Edits to an antibody Fv against a molybdopterin synthase sulfur carrier subunit

An aspartate in a surface loop stood out in the modelled binding site on the target, the molybdopterin synthase sulfur carrier subunit from Blastopirellula. The binder, an antibody Fv with a heavy chain (HC) and a light chain (LC), met it with both backbone and side chains.

Target sequence: MARNNPMQIIIPTSLRSSAEGNSDIDVDAASVAEALEKAFVQFPDLKHSLMDDAGMLRSHINLFVNDRNIRNLDGDATKLGAGDELLILGALAGG

Starting design: VH: DVQLQESGPSLVKPSQTLSLTCSVTGDSIINGKWSWIRKFPGNRLEYMGYVRIFDMPYYNPSLKSRISITRDTSKNQYYLDLNSVTTEDTATYYCANLSNSYWGQGTLVTVSA VL: DIVLTQSPATLSVTPGNSVSLSCRASQSVRSRLHWYQQKSHESPRLLIKAVSHRVSGIPSRFSGSGSGTDFTLSINSVETEDFGMYFCQQSKSGNRTFGGGTKLEIK

Here is the predicted structure of the unmutated complex.
């Protein structure tokens, strides 16, 4: 049964080519894991940019649900509600 | 219990900078989008912009040349600076976090000579 | 900029009747359309987020529908406390904008 739980994934500039140029995408998801799975089905190149060969999130990638780092929440099991935002950022200490 | 309170002048002269402070209690401003919104006479609302994690701002393009939104997480405050004001900037200014539906009570700022 | 056009500008209703408020976007906002209420002398209050998701504490007589560019806020059996301004707001990409508002007033 389809769920009506639309949320937004924000794509950093460096990864937009892996999402066909989109700065953000909408998915219907109730968790970070589900949101990422749906994003990767739609944009397989994005998976290669975010995940290593072992299927783990690359160490320089940080994920934020409404500006809260998921490491301080429930990781990829972190719950999402309608209208929530998943922000993808790379190297936070850029320079 | 989260409260947002605007503070600053109620009267500003044309060409000056309008500076407002939003003081936040009950939640930390480190996370989330902390916004300024204004309501003009006639009930029109304008989203002005926000500041978020890592001090990253967003500004309404119509204001981009004149606006600055900053924060001081140690004081749990964030700020609006609007340069070169005219009488058209007369409005009630709100600080807000739209995602959590946190709003200040609003402060009327009149721009007049 | 995405322009949100609300209609009607004013809607007069007798308490107990049902009403629908329209919001039309100049381009698709997908599902990133939200509804606010602002009563006299109060700050805006979020009613509905993401088209149809009622915020906790908002009465069930409020509901939202639509997609893309056409959205509706419905109020079933309007109560006297519901009179005031209603705004739609979009959050697609960086530039958030509000509609011009619909004033709901007693007939």
């Amino acid at each position: 049964m389809a769920r009506n739980n639309p949320m937004q994934i924000i794509i950093p500039t460096s990864l937009r080519s892996s999402a066909e140029g989109n700065s953000d995408i909408d998915v219907d998801a109730a968790s970070v894991a589900e949101a990422l799975e749906k994003a990767f089905v739609q944009f397989p190149d994005l998976k290669h940019s975010l995940m290593d060969d072992a299927g783990m999130l690359r160490s320089h990638i940080n994920l934020f649900v409404n500006d809260r780092n998921i490491r301080n929440l429930d990781g990829d099991a972190t719950k999402l509600g309608a209208g929530d935002e998943l922000l993808i950022l790379g190297a936070l200490a850029g320079g | 219990d989260v409260q947002l309170q605007e503070s600053g002048p109620s009267l500003v002269k044309p060409s000056q900078t309008l500076s407002l402070t939003c003081s936040v209690t009950g939640d930390s401003i480190i996370n989330g989008k902390w916004s300024w919104i204004r309501k003009f006479p006639g009930n029109r609302l304008e989203y002005m912009g926000y500041v978020r994690i890592f001090d990253m701002p967003y500004y309404n393009p119509s204001l981009k040349s004149r606006i600055s939104i900053t924060r001081d997480t140690s004081k749990n405050q964030y700020y609006l600076d609007l340069n070169s004001v005219t009488t058209e900037d007369t409005a009630t200014y709100y600080c807000a976090n739209l995602s959590n539906s946190y709003w200040g009570q609003g402060t009327l700022v009149t721009v007049s000579a | 900029d995405i322009v949100l056009t609300q209609s009607p500008a004013t809607l007069s209703v007798t308490p107990g009747n049902s009403v629908s408020l329209s919001c039309r976007a100049s381009q698709s906002v997908r599902s990133r359309l939200h509804w606010y209420q602002q009563k006299s002398h109060e700050s805006p209050r979020l009613l509905i987020k993401a088209v149809s998701h009622r915020v906790s504490g908002i009465p069930s007589r409020f509901s939202g529908s639509g997609s893309g560019t056409d959205f509706t806020l419905s109020i079933n059996s309007v109560e006297t406390e519901d009179f005031g301004m209603y705004f739609c707001q979009q959050s697609k990409s960086g530039n958030r904008t509000f509609g011009g508002g619909t004033k709901l007033e007693i007939k």

Numbering runs sequentially along each chain and follows no antibody scheme. Binder residues carry HC or LC, and residues without a prefix belong to the target. Nothing was measured in a laboratory, and every structure and outcome came from computational prediction.

At the start, that aspartate, D67, lay against HC N31 and formed hydrogen bonds with the backbone of HC G32 and HC I53. HC R52 made salt bridges to D67 and E85, HC K33 also paired with E85, and HC I53 and HC F54 covered a hydrophobic patch around F64. LC R30 and LC R32 faced the acidic strand residues D24 and D26. A script made each variant from the best design so far.

HC S99R + LC S31F pushed predicted binding upward. In CDR-H3, HC S99 had made no steady contact, whereas the longer, positive arginine formed a salt bridge with D84 and hydrogen bonds with N66 and the G83 backbone. In CDR-L1, LC F31 rested against P6, as the serine had. The new contacts suggested a role for the arginine, although neither edit was tested alone. Both were carried forward.

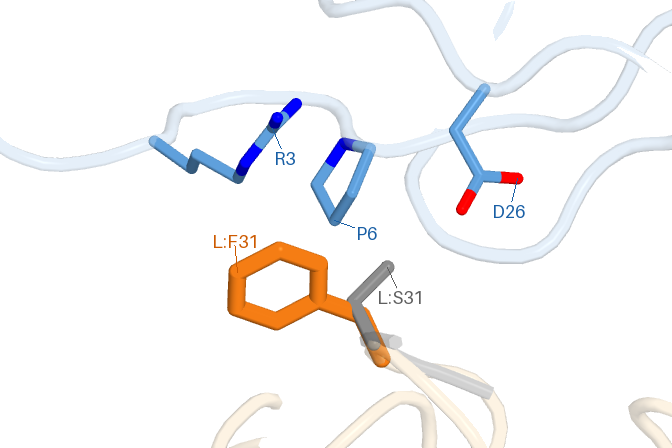
LC S31F is shown near target R3, P6 and D26, with the old side chain gray, the new one orange and target residues blue. Here and below, any dashes link polar atoms that lie close in one sampled model; the text goes by what most predictions agree on, which may be fewer bonds.

There was reason to expect that HC R52N + LC K49T made binding far weaker. The complex could no longer be modelled reliably, and the pair was dropped. A short, neutral asparagine could not reproduce the salt bridges from HC R52 in CDR-H2 to D67 and E85. Since the framework residue LC K49 had only grazed A82, losing the arginine seemed the likelier cause.

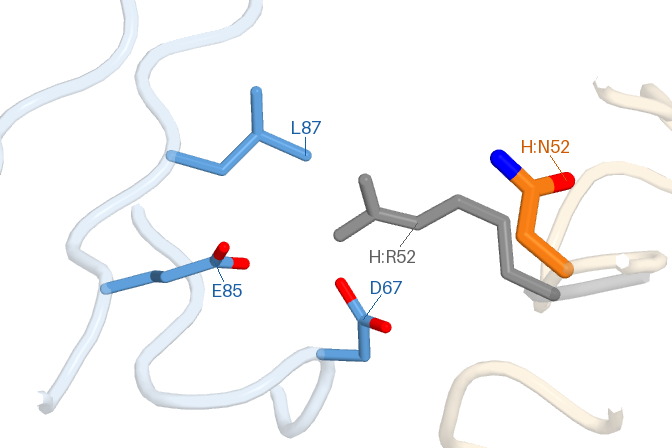
HC R52N is shown with target D67, E85 and L87.

Introducing HC K33Y into the binder lowered its predicted affinity. The tyrosine in CDR-H1 still lay against E85 and formed a hydrogen bond with it, but the lysine's salt bridge was gone. This suggested that E85 was better served by an opposite charge than by a neutral donor, and the lysine stayed.

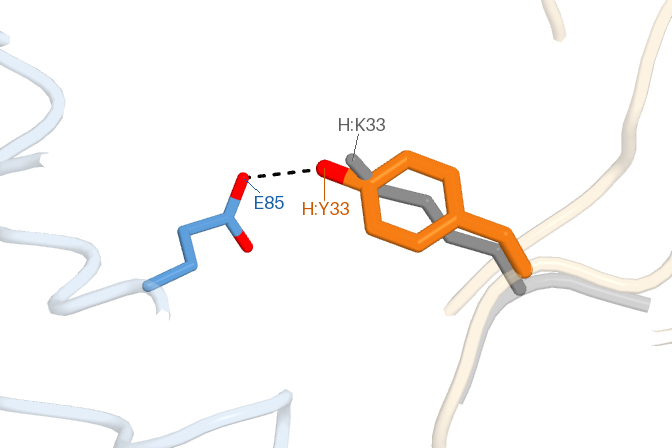
HC K33Y is shown beside target E85.

The HC G32K variant's modelled grip was about as tight as before. The glycine's backbone hydrogen bond to D67 gave way to a glancing contact, HC N31 left D67, and LC R32 lost a hydrogen bond to Q8. The added positive charge found no salt bridge, and the contacts did not explain why these losses cost so little. The edit was not kept.

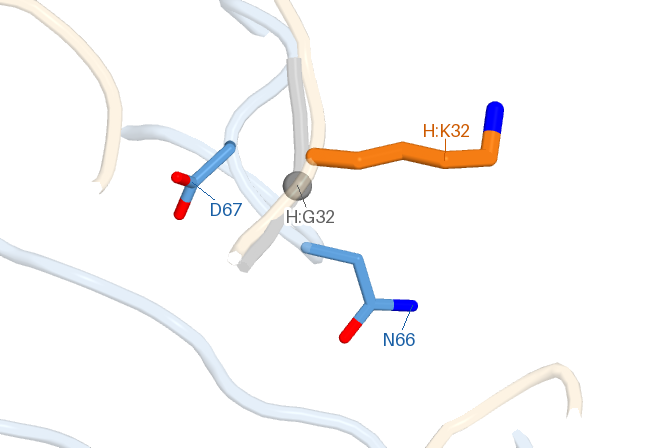
HC G32K is shown with target N66 and D67.

HC I53E + HC R99A pushed predicted binding sharply downward, left no dependable binding geometry and was discarded. HC I53 had lain against F64 and D67, where a glutamate would plausibly suit neither the nonpolar ring nor the like charge. Alanine also lacked the reach and polarity with which HC R99 had engaged N66, G83 and D84. Either edit, or both, could have been responsible.

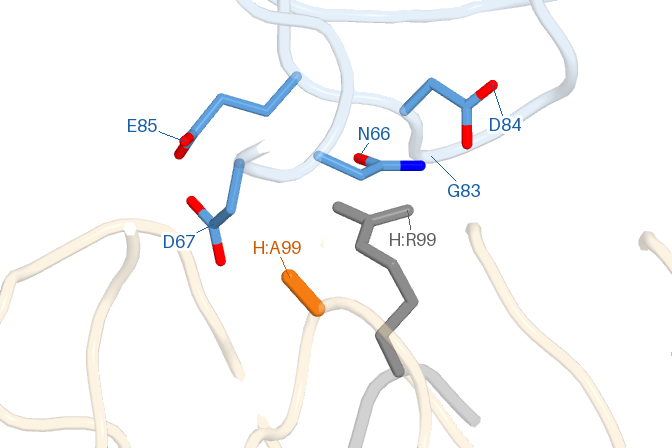
HC R99A is shown with target N66, D67, G83, D84 and E85.

There was reason to expect that LC R32Q + LC K49Q made binding weaker. In the best design so far, LC R32 touched Q8 and formed a hydrogen bond with it. The glutamine stayed against Q8 but bonded to D26 instead. LC Q49 settled against G83, where the lysine had only brushed A82, and LC S93 met D24. Removing positive charge near an acidic surface may have outweighed these gains. Neither edit was retained.

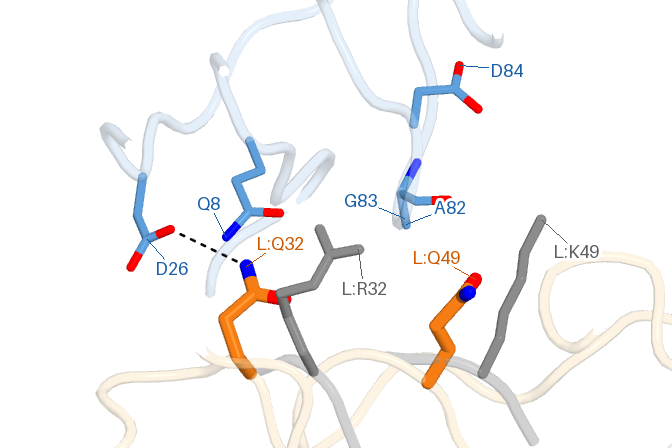
LC R32Q + LC K49Q is shown with target Q8, D26, A82, G83 and D84.

Introducing HC N31Y + HC R52S greatly lowered predicted affinity. The binder could not be placed with confidence, and the variant was set aside. Serine could not replace the salt bridges from HC R52 to D67 and E85, although a bulky tyrosine might also have disturbed the fit of HC N31 against D67 and R68.

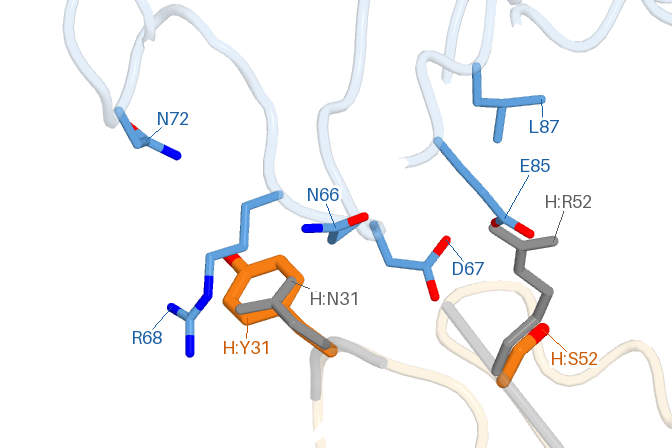
HC N31Y + HC R52S is shown with target residues including D67, R68 and E85.

The HC R99W + LC F31L variant's computed grip was essentially no tighter or looser than before. Tryptophan gave up the arginine's hydrogen bonds and D84 salt bridge but spread across N66, D67 and E85, while leucine took over the contact with P6. Broad surface contact could apparently stand in for charge pairing here, unless the leucine masked a loss. The best design so far was unchanged.

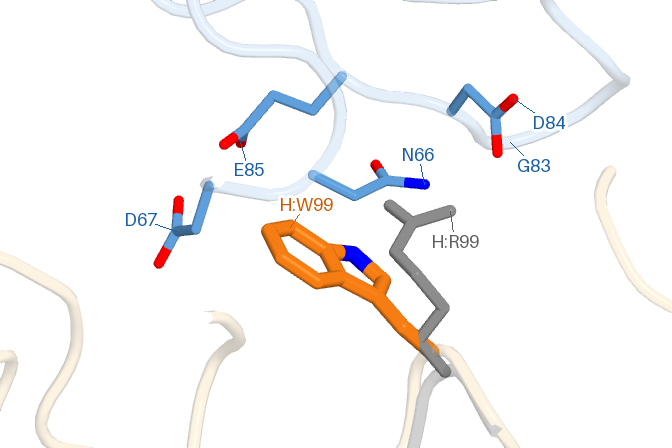
HC R99W is shown with target N66, D67, G83, D84 and E85.

HC N31D + HC R52K pushed predicted binding far downward, gave no trustworthy complex and was dropped. Lysine preserved the positive charge, so spanning D67 and E85 may have required arginine's broad, forked guanidinium group. However, HC N31D also put a negative charge at a position that had touched D67, and repulsion could have contributed.

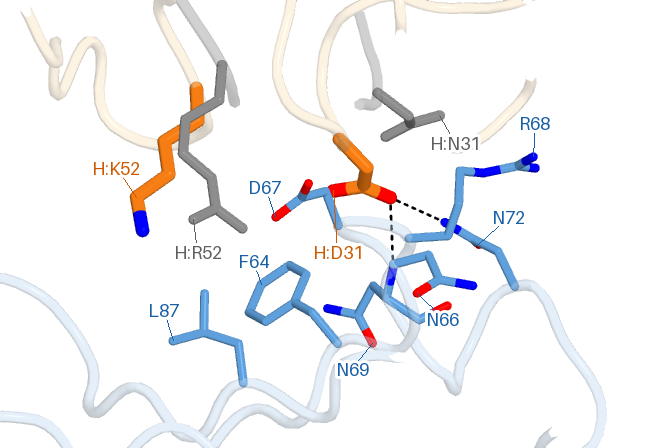
HC N31D + HC R52K is shown with target residues including F64, N66, D67 and R68.

There was reason to expect that HC G32D + LC R32H made binding stronger. Where the glycine's backbone had bonded to D67, HC D32 formed a backbone-to-backbone hydrogen bond with N66, and HC R99 lost its own bond to N66. LC H32 remained against Q8 but bonded to D26 instead. Glutamine had made similar contacts in a variant predicted to be weaker, so the D26 bond alone was an unconvincing explanation. Both edits were carried forward.

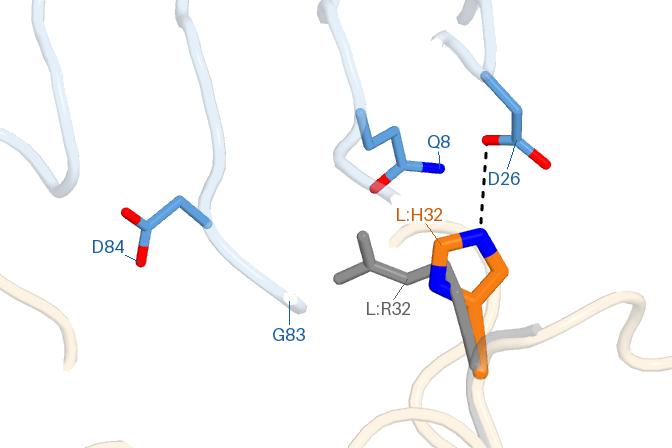
LC R32H is shown with target Q8, D26, G83 and D84.

Introducing HC D32N + LC H32R lowered predicted affinity. HC N32 lost the backbone pairing with N66 and only skimmed that loop, while the restored LC R32 exchanged the D26 bond for one to Q8. Hydrogen bonds from HC R99 to N66 and G83 and a contact between LC H53 and N4 did not make up the difference. Asparagine resembles aspartate in shape, so the charge may have helped position CDR-H1, but the LC edit confounded that reading. Neither was kept.

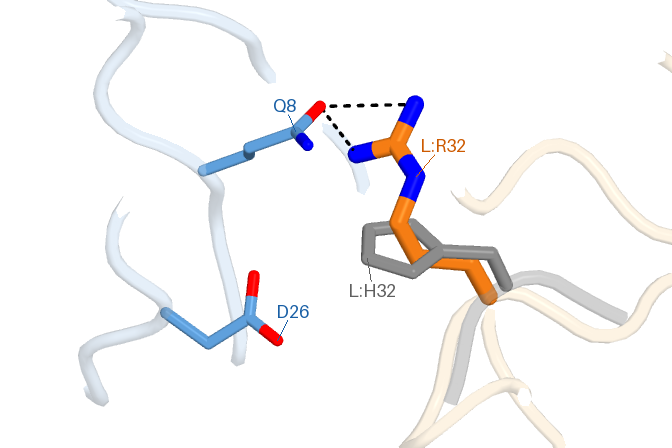
LC H32R is shown with target Q8 and D26.

The HC I30E variant's predicted grip was tighter than before, and the edit was carried forward. Neither residue at this CDR-H1 position touched the target steadily, so the contacts did not explain the gain. An indirect effect on loop shape or electrostatics was possible.

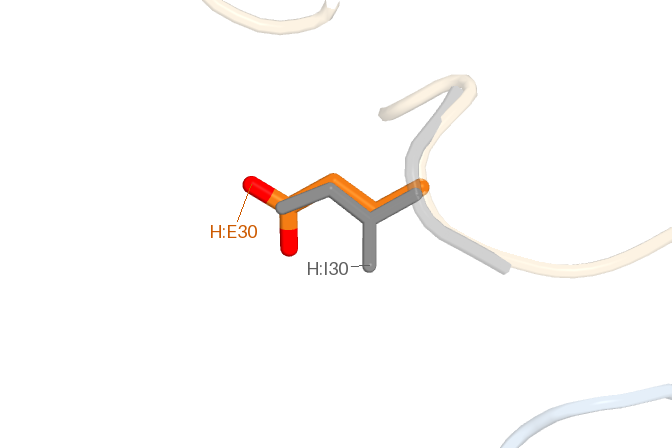
HC I30E is shown with no target residue close enough to be drawn.

HC R99T + LC R30Q pushed predicted binding steeply downward. HC T99 lost the salt bridge to D84 and scarcely reached N66. LC Q30 lost the salt bridges to D24 and D26, keeping only a faint contact with D26. Removing positive partners from separate acidic patches probably caused the fall, in unknown shares, and both arginines stayed.

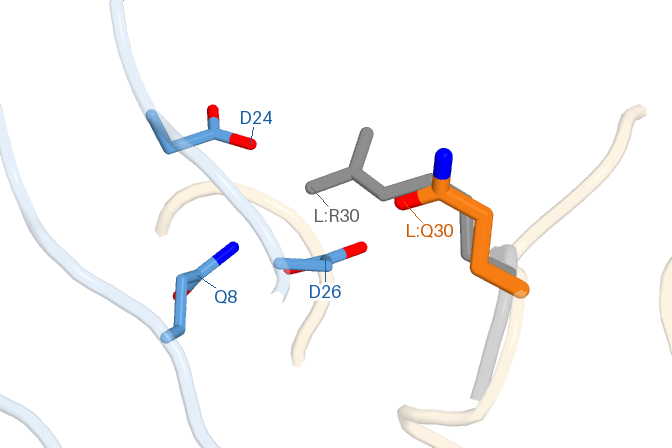
LC R30Q is shown with target Q8, D24 and D26.

There was reason to expect that HC I53T + LC A50P made binding much weaker. The smaller, polar threonine added a hydrogen bond to the D67 backbone but lost contact with F64. In CDR-L2, proline sat more closely against P6 and A82 than alanine had, and reached G83. Meanwhile HC D27 lost a salt bridge to R68, HC N31 left D67, and HC D32 lost its pairing with N66. The loss of hydrophobic contact and loosening of CDR-H1 plausibly outweighed the gains, and the pair was discarded.

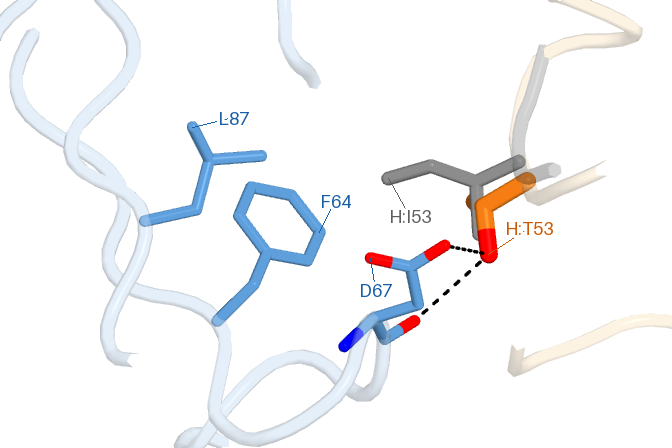
HC I53T is shown with target F64, D67 and L87.

Introducing HC D32H + LC S93H lowered computed affinity. The backbone of HC D32 had by then bonded to both N66 and D67, whereas histidine only brushed that loop. HC D27 again parted from R68 and HC N31 from D67, although HC R99 regained its bond to N66. In CDR-L3, LC H93 traded the serine's hydrogen bond to D24 for contact with I10. Lost polar contacts on either chain could have accounted for the decline, and neither edit was retained.

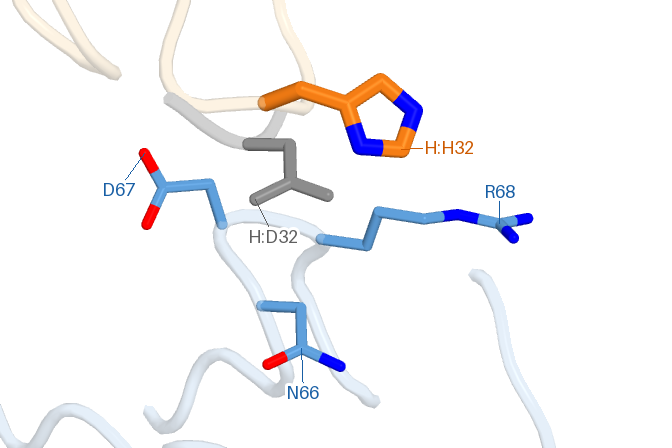
HC D32H is shown with target N66, D67 and R68.

The HC P57I + HC S101G variant's modelled grip was tighter than before, and both edits were kept. Neither position, in CDR-H2 and CDR-H3 respectively, made steady target contact before or after, but HC R99 recovered its hydrogen bond to N66. Removing a proline and adding a glycine both free the backbone, which may have let the loops settle more favorably.

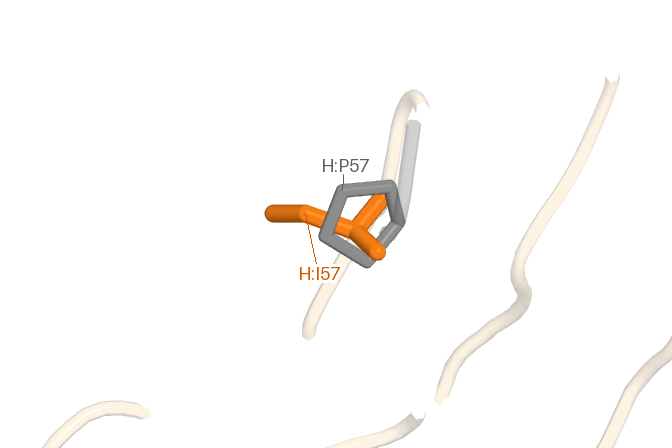
HC P57I is shown with no target residue near enough to be drawn.

This last variant was the best design overall, with a confidently modelled interface and far stronger predicted binding than the start. It carried HC I30E + HC G32D + HC P57I + HC S99R + HC S101G + LC S31F + LC R32H.

Final design: VH: DVQLQESGPSLVKPSQTLSLTCSVTGDSIENDKWSWIRKFPGNRLEYMGYVRIFDMIYYNPSLKSRISITRDTSKNQYYLDLNSVTTEDTATYYCANLRNGYWGQGTLVTVSA VL: DIVLTQSPATLSVTPGNSVSLSCRASQSVRFHLHWYQQKSHESPRLLIKAVSHRVSGIPSRFSGSGSGTDFTLSINSVETEDFGMYFCQQSKSGNRTFGGGTKLEIK

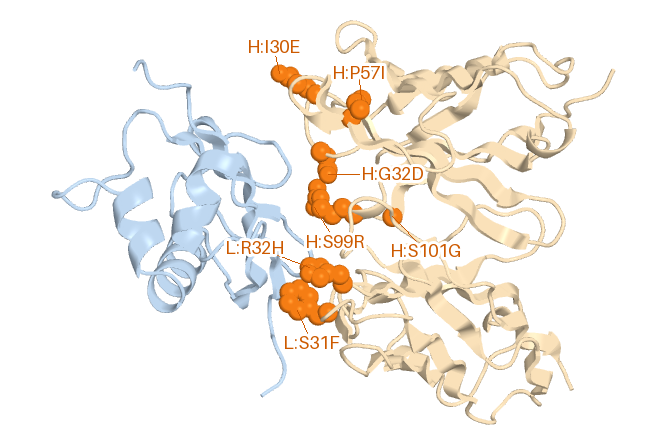
The final complex is shown with the target pale blue, the binder pale orange and side chains that differ from the start as orange spheres.

Taken together, the predictions favored positive side chains placed directly against the target's carboxylates: HC R52 at D67 and E85, HC K33 at E85, HC R99 at D84, and LC R30 at D24 and D26. Of these, only HC K33 was tested alone. Every variant lacking HC R52 lost a reliable complex, even with lysine there. HC position 99 appeared to need a large side chain, since tryptophan was tolerated while variants with alanine or threonine fared far worse.

Around these charges, the favored design held hydrophobic HC I53 and HC F54 against F64, the backbone of HC D32 against N66 and D67, and HC D27 against R68. LC F31 and LC H53 covered the segment around P6, and LC H32 met Q8 and D26. Just outside the interface, the predictions favored HC E30 and the pair HC I57 and HC G101. They argued against neutralizing the salt-bridging arginines and lysine, making HC I53 polar, or replacing HC D32 with asparagine or histidine, even when new contacts appeared in exchange.